Client: The target is the DNA primase/nucleoside triphosphatase C-terminal domain-containing protein from Arthrobacter sp. ISL-30.

Target sequence: MSQSRFRKFLADCIEKDGDPSVGLTPDELYGVYTSWCLIQRLEPESAKAFWAGMRANGIGPHQVNHRIVCPTLRMRGPAAADYILASQPDLI

Starting nanobody, numbered sequentially: QVQLQESGGGLVQAGGSLRLSCAASGSLTDGDVAGWYRQAPGKQREFVAISFKYFRYDAGSVKGRFTISRDNAKNTVYLQMNSLEPEDTAVYYCNVRKNKRDYWGQGTQVTVSA

Computed backbone of the complex, before any changes:
């Protein structure tokens, strides 16, 4: 059940790119997941459960040049847009 | 402090194309969120497109006709607008979020005639 949800999240919101400069921080990846849950009208799993699910899918943080990222991942789709827009200040 | 200046607006017939530019006075990096917004008379400012790292996304209202891009070496953000409709008439604003701060340009007018 949780693994099915995480696989759907990854299919909807995440694509792979082998470019060595590509990667998402843990906060970015979890942030897109929580935005995806909001759009799906689902209650998000805890961060601990989420990261257990990511490890089961071969996803985890690595240190790359002084940064912690999940390598080869980039965001896509409307949940990613929602996550990014939520970080913008409101206009009048 | 970053200053943004839009250009490339103007009057165009329906079905035409325009390319908007937004020159930034400071460095743009992949960690910066860049975006375009628009405001028609009597309406609230609305989202048009955003760019973040490799992520690009345009609003459903523009029906895939607009494409955001940027050239970080030139510190410039672009909006390619194709198949323009009179409903696209608005002032278009560039936005950059850098270090949790938002910067806005003063806008460029786009007018699409029937």
């Amino acid at each position: 059940m949780s693994q099915s949800r995480f696989r759907k999240f990854l299919a909807d919101c995440i694509e792979k790119d082998g470019d060595p400069s590509v990667g998402l921080t843990p906060d970015e990846l979890y942030g897109v997941y929580t935005s995806w849950c909001l759009i799906q009208r689902l209650e998000p799993e805890s961060a601990k459960a989420f990261w257990a699910g990511m490890r089961a899918n071969g996803i985890g943080p690595h240190q790359v040049n002084h940064r912690i990222v999940c390598p080869t991942l980039r965001m896509r789709g409307p949940a990613a847009a929602d996550y990014i827009l939520a970080s913008q200040p409101d206009l009048i | 402090q970053v200053q943004l200046q839009e250009s490339g607006g103007g009057l165009v017939q329906a079905g035409g194309s325009l390319r908007l530019s937004c020159a930034a006075s400071g460095s743009l990096t992949d960690g910066d969120v860049a975006g375009w917004y628009r405001q028609a008379p009597g309406k609230q400012r609305e989202f048009v497109a955003i760019s973040f790292k490799y992520f690009r996304y345009d609003a459903g209202s523009v029906k895939g006709r607009f494409t955001i891009s940027r050239d970080n070496a030139k510190n410039t953000v672009y909006l390619q607008m194709n198949s323009l409709e009179p409903e696209d008439t608005a002032v278009y604003y560039c936005n950059v979020r850098k270090n949790k701060r938002d910067y806005w340009g003063q806008g460029t007018q786009v007018t699409v005639s029937a």

Consultant: All structures and outcomes here are model predictions, untested by experiment.

Client: What happens with leucine in place of the nanobody's Ile50 and tyrosine in place of Phe55?

Consultant: Predicted binding is sharply reduced. Both original CDR2 residues lie against target Ala81 and Ile84, with Ile50 also reaching Leu85 and Phe55 reaching Met75, Arg76 and Ala80. The mutant has no reliable pose to explain the drop.

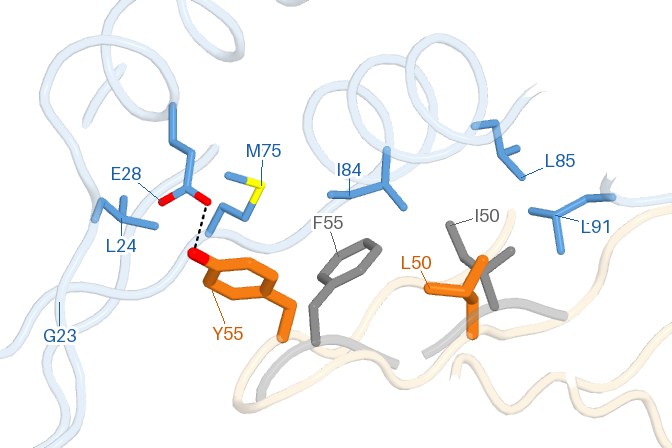
Positions 50 and 55 near target Met75, Ile84 and Leu85, with old side chains gray, new ones orange and target residues blue. Only one of the repeated predictions is pictured each time, with dashes for its possible hydrogen bonds; a bond that most other predictions lack is treated as absent in the text.

Client: And phenylalanine in place of Tyr54, with histidine in place of Asp102?

Consultant: Predicted binding is essentially unchanged, so the starting design remains the current lead. Lacking a hydroxyl, Phe54 loses the hydrogen bond to target Ser21 but still touches Val22 and Arg74. In CDR3, His102 gains a hydrogen bond to the target's Ser87 backbone while the nanobody's Arg97 loses one, perhaps an even trade.

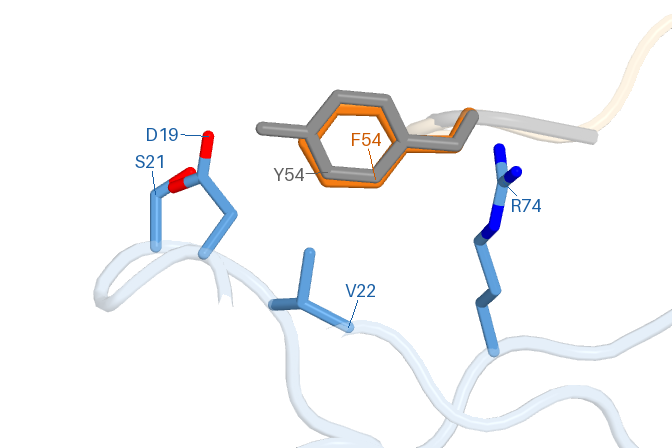
Phenylalanine in place of Tyr54, beside target Ser21, Val22 and Arg74.

Client: Isoleucine in place of Phe52 and tyrosine in place of Asp102?

Consultant: This ranks far lower, with no dependable pose. Phe52 contacts target Glu28, Met75 and Ile84, which a shorter, branched side chain may not span. The bulkier Tyr102, near target Pro89, could also be responsible.

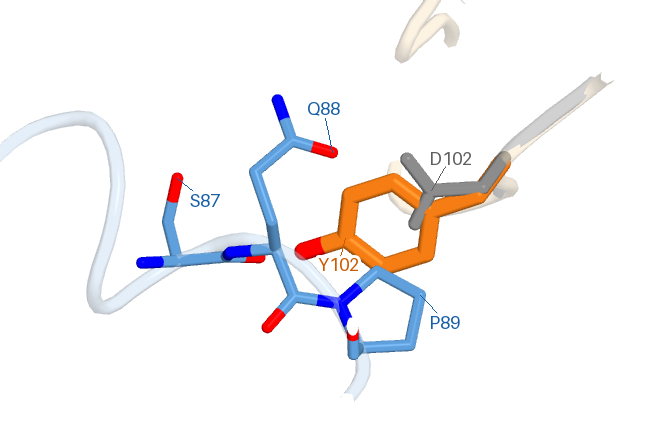
Tyrosine in place of Asp102, overlaid on the lead's pose near target Ser87, Gln88 and Pro89.

Client: Tyrosine in place of Phe52, isoleucine in place of Phe55 and asparagine in place of Asp102?

Consultant: The mutant scores far below the current lead and cannot be placed confidently. Removing the ring that covers target Met75, Ala80 and Ile84 from position 55 may be costly, but no mutation is isolated.

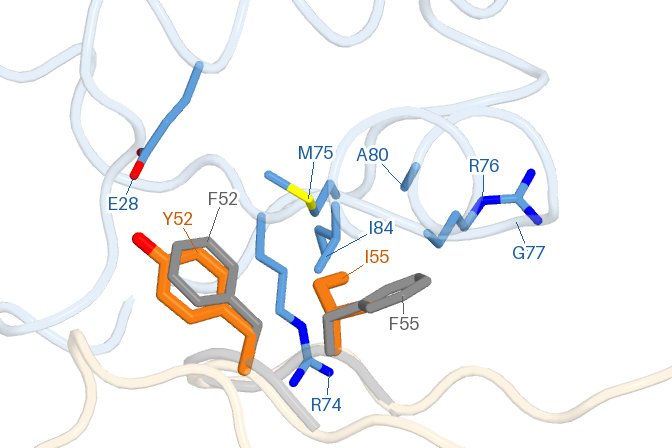
Tyr52 and Ile55 overlaid on the lead's pose, near target Glu28, Met75 and Ile84.

Client: Asparagine in place of Ile50, tyrosine in place of Phe52 and glycine in place of Arg97?

Consultant: Predicted binding is greatly reduced, and the pose is uncertain. Polar asparagine would face the nonpolar target residues Ala81, Ile84 and Leu85, while glycine removes the side chain that reaches target Ser87 and Gln88. Either could hurt.

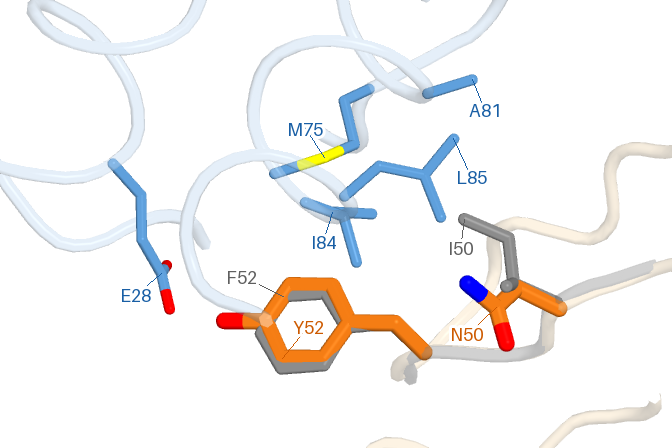
Asn50 and Tyr52 overlaid on the lead's pose, near target Glu28, Ile84 and Leu85.

Client: Leucine in place of Ile50, tyrosine in place of Phe55 and lysine in place of Arg97?

Consultant: Predicted binding is improved, making this the current lead. Leu50 and Tyr55 preserve their predecessors' packing, and Tyr55 adds hydrogen bonds to the target backbone at Gly77 and Ala81. Only Lys97 separates this from the first mutant, so it matters in this combination. The contacts don't show why: it still touches target Gln88 but loses the bond to Ser87.

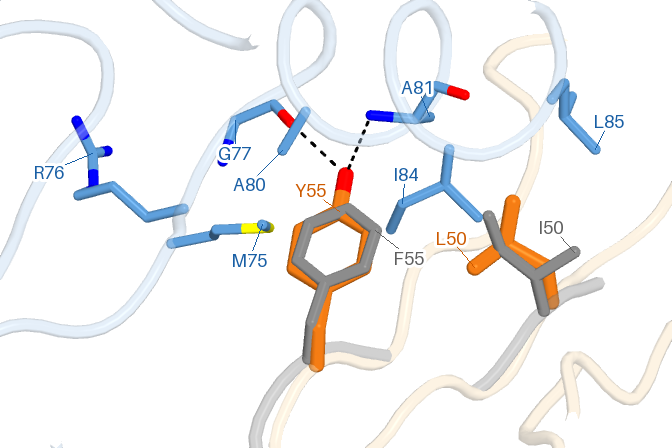
Leu50 and Tyr55 beside target Gly77, Ala81, Ile84 and Leu85.

Client: Isoleucine in place of Leu50, arginine in place of Tyr55 and tryptophan in place of Arg101?

Consultant: It ranks much lower and lacks a trustworthy pose. Isoleucine fitted the starting design, and Arg101 only grazes target Pro89, so suspicion falls on Arg55, which swaps a well-packed ring for a flexible, charged chain.

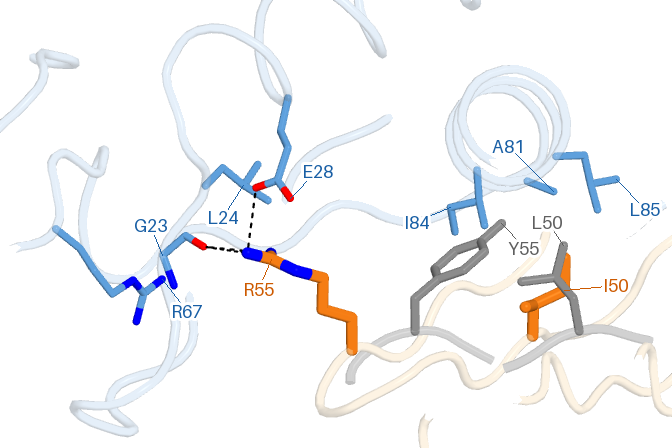
Ile50 and Arg55, with target Glu28, Arg67, Ile84 and Leu85.

Client: Tyrosine in place of Leu50, leucine in place of Tyr57 and phenylalanine in place of Arg101?

Consultant: This scores well below the current lead, without a convincing pose. Tyr50 may crowd the target helix at Ile84 and Leu85, and Leu57 gives up the CDR2 ring resting on target Gly77, Pro78 and Ala81.

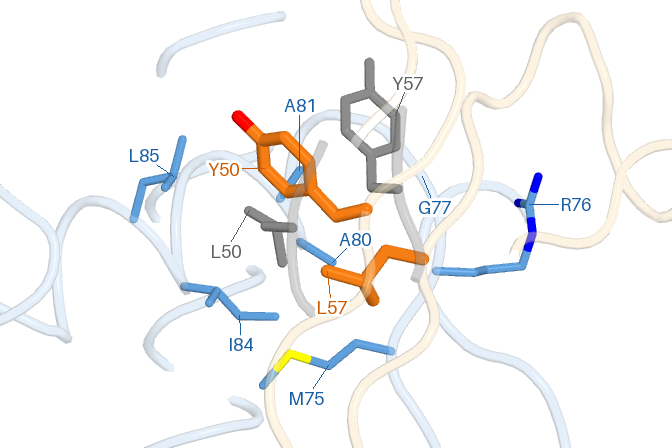
Tyr50 and Leu57, with target Gly77, Ala81, Ile84 and Leu85.

Client: Tyrosine in place of Phe52 and histidine in place of Lys100?

Consultant: The pair ranks higher and becomes the current lead. Tyr52 stays against target Ile84, loses Met75 and gains a hydrogen bond to Glu28, whose carboxylate suits a hydroxyl. Where Lys100 only brushed target Gln88 and Pro89, His100 contacts Asp90. Either may help, and the earlier Tyr52 mutants may have suffered from their other mutations.

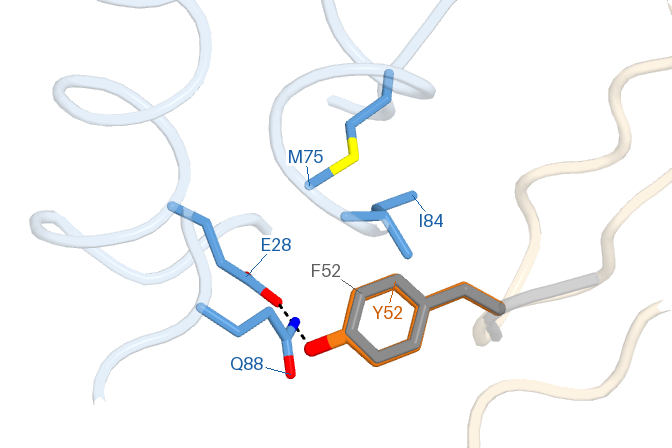
Tyrosine in place of Phe52, near target Glu28, Met75 and Ile84.

Client: Valine in place of Ala34 and phenylalanine in place of Tyr54?

Consultant: It scores about level with the current lead, which stays. Position 34, in CDR1, makes no lasting target contact either way. Phe54 loses the hydrogen bond to target Ser21 but rests against it and Val22, keeping a backbone hydrogen bond to Arg74. The hydroxyl seems dispensable, though a new salt bridge from Lys97 to target Asp90 might compensate.

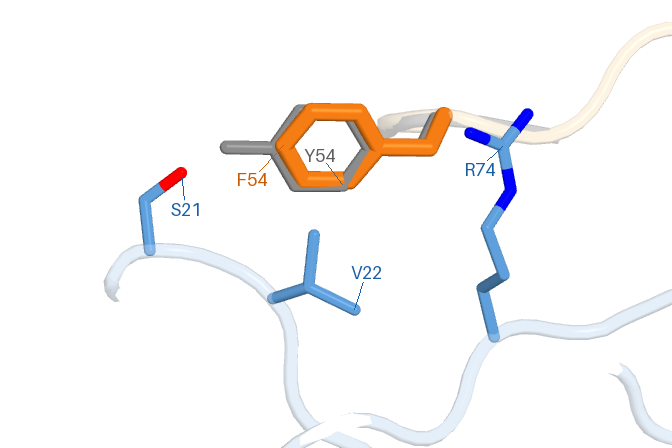
Phenylalanine in place of Tyr54, next to target Ser21, Val22 and Arg74.

Client: Threonine in place of Leu50, asparagine in place of Tyr54 and alanine in place of Tyr57?

Consultant: Predicted binding is heavily reduced, with no credible pose. All three side chains shrink, plausibly leaving target Leu85, Val22 and Pro78 less covered.

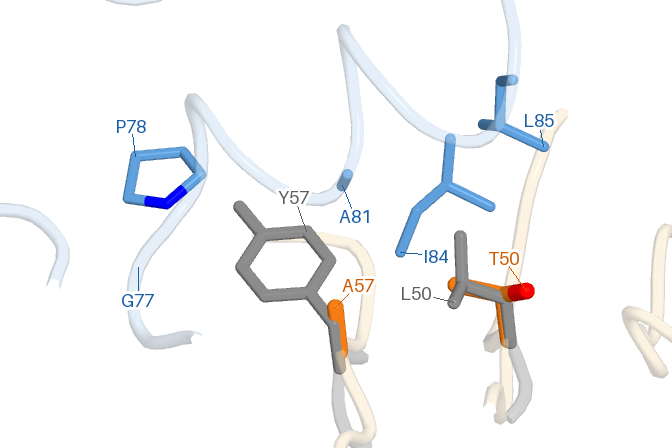
Thr50 and Ala57 overlaid on the lead's pose, near target Pro78, Ala81 and Leu85.

Client: Methionine in place of Leu50 and aspartate in place of Tyr54?

Consultant: That ranks far lower. Met50 retains leucine's contacts, although framework Phe47 loses touch with target Leu85. Asp54 abandons target Ser21 and Val22 and hardly reaches Arg74, suggesting a short, charged side chain cannot replace the ring.

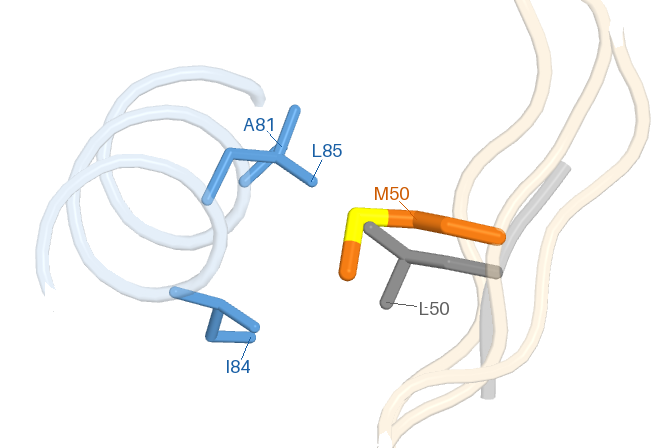
Methionine in place of Leu50, beside target Ala81, Ile84 and Leu85.

Client: Isoleucine in place of Thr29, phenylalanine in place of Tyr54 and glutamate in place of Arg56?

Consultant: This scores above the current lead and replaces it. Phe54 again sits against target Ser21 and Val22 without the hydroxyl bond. Since it accompanied no gain before, Ile29 in CDR1 or Glu56 in CDR2 may be contributing. Neither position touches the target consistently, before or after, so contacts leave the improvement unexplained.

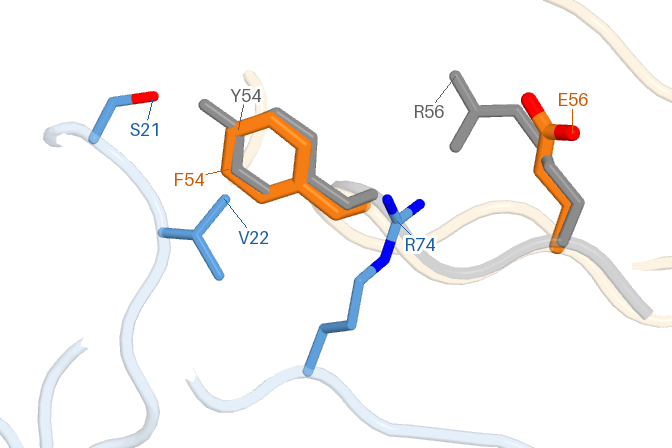
Phe54 and Glu56, with target Ser21, Val22 and Arg74.

Client: Threonine in place of Lys53, arginine in place of Tyr57 and leucine in place of Asp102?

Consultant: Predicted binding is steeply reduced, and no pose is reliable. The mutations remove Lys53's salt bridge to target Glu28, the ring over Pro78, and the aspartate now hydrogen-bonded to the target's Leu91 backbone. Any of these could matter.

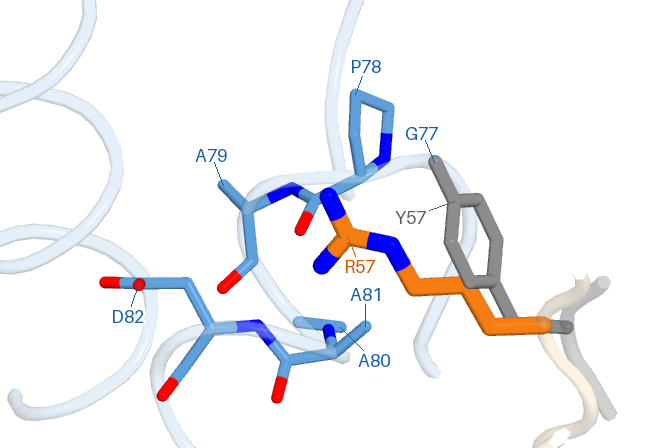
Arginine in place of Tyr57, overlaid on the lead's pose near target Gly77, Pro78 and Ala81.

Client: Methionine in place of Leu50, leucine in place of Phe54 and proline in place of Asp102?

Consultant: It scores far below the current lead. Met50 loses target Ala81, Leu54 leaves Ser21 and Val22 for Arg74, and Pro102 loses the bond to Leu91. These losses may add up.

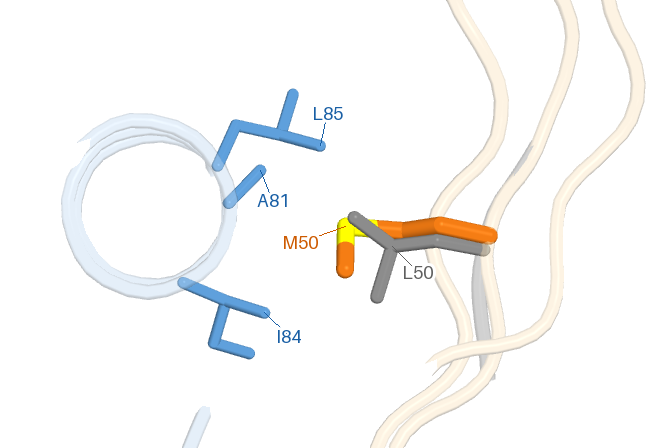
Methionine in place of Leu50, near target Ala81, Ile84 and Leu85.

Client: Leucine in place of Phe54, threonine in place of Tyr55 and phenylalanine in place of Tyr57?

Consultant: The mutant ranks much lower, with its pose unresolved. Phe57 keeps a ring, so likelier causes are the rings lost at 54 and 55, especially as threonine seems too short to bridge target Met75 and Ile84.

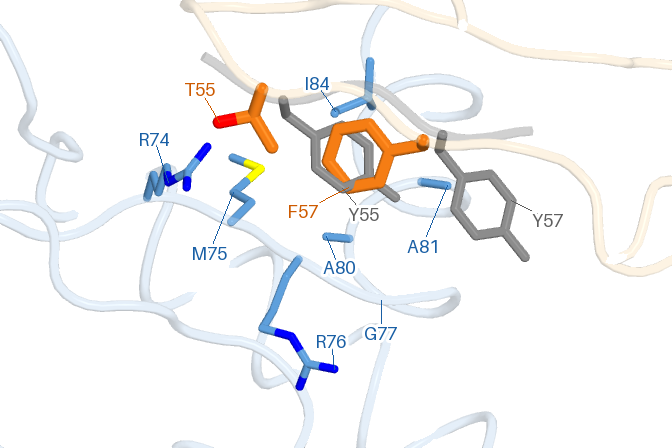
Thr55 and Phe57 near target Met75, Gly77, Ala81 and Ile84.

Client: Which design is best overall?

Consultant: The one carrying Ile29, Leu50, Tyr52, Phe54, Tyr55, Glu56, Lys97 and His100. Its predicted binding is greatly improved over the start, with moderate confidence in the interface.

Final sequence: QVQLQESGGGLVQAGGSLRLSCAASGSLIDGDVAGWYRQAPGKQREFVALSYKFYEYDAGSVKGRFTISRDNAKNTVYLQMNSLEPEDTAVYYCNVKKNHRDYWGQGTQVTVSA

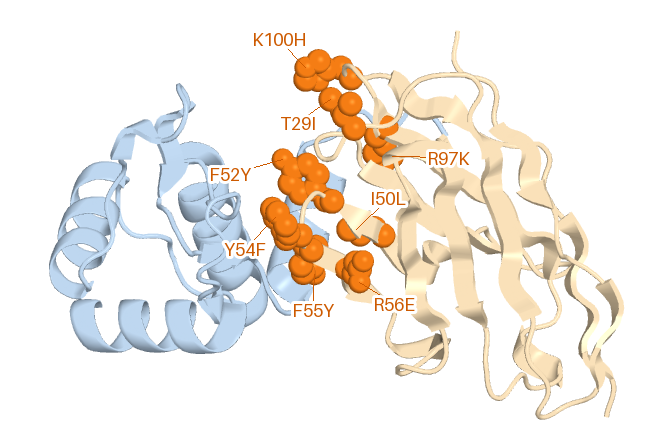
The final complex, with the target pale blue, the nanobody pale orange and mutated side chains as orange spheres.

Client: What does this target want from a binder?

Consultant: The predictions favor a ring-rich CDR2 covering the target's Met75 and its helix from Pro78 to Leu85. That means a medium-sized nonpolar side chain at nanobody position 50, such as leucine, tyrosine at 55 for packing and backbone hydrogen bonds, and a ring at 57. Target Glu28 suits Tyr52's hydroxyl and Lys53's positive charge, while Ser21 and Val22 accept phenylalanine or tyrosine at 54. In CDR3, Lys97, His100 and Asp102 meet the target's terminal loop.

The predictions disfavor losing the ring at 52, 54, 55 or 57, and putting polar residues, tyrosine or methionine at 50. Those mutations always came with others, so each individual warning is an inference.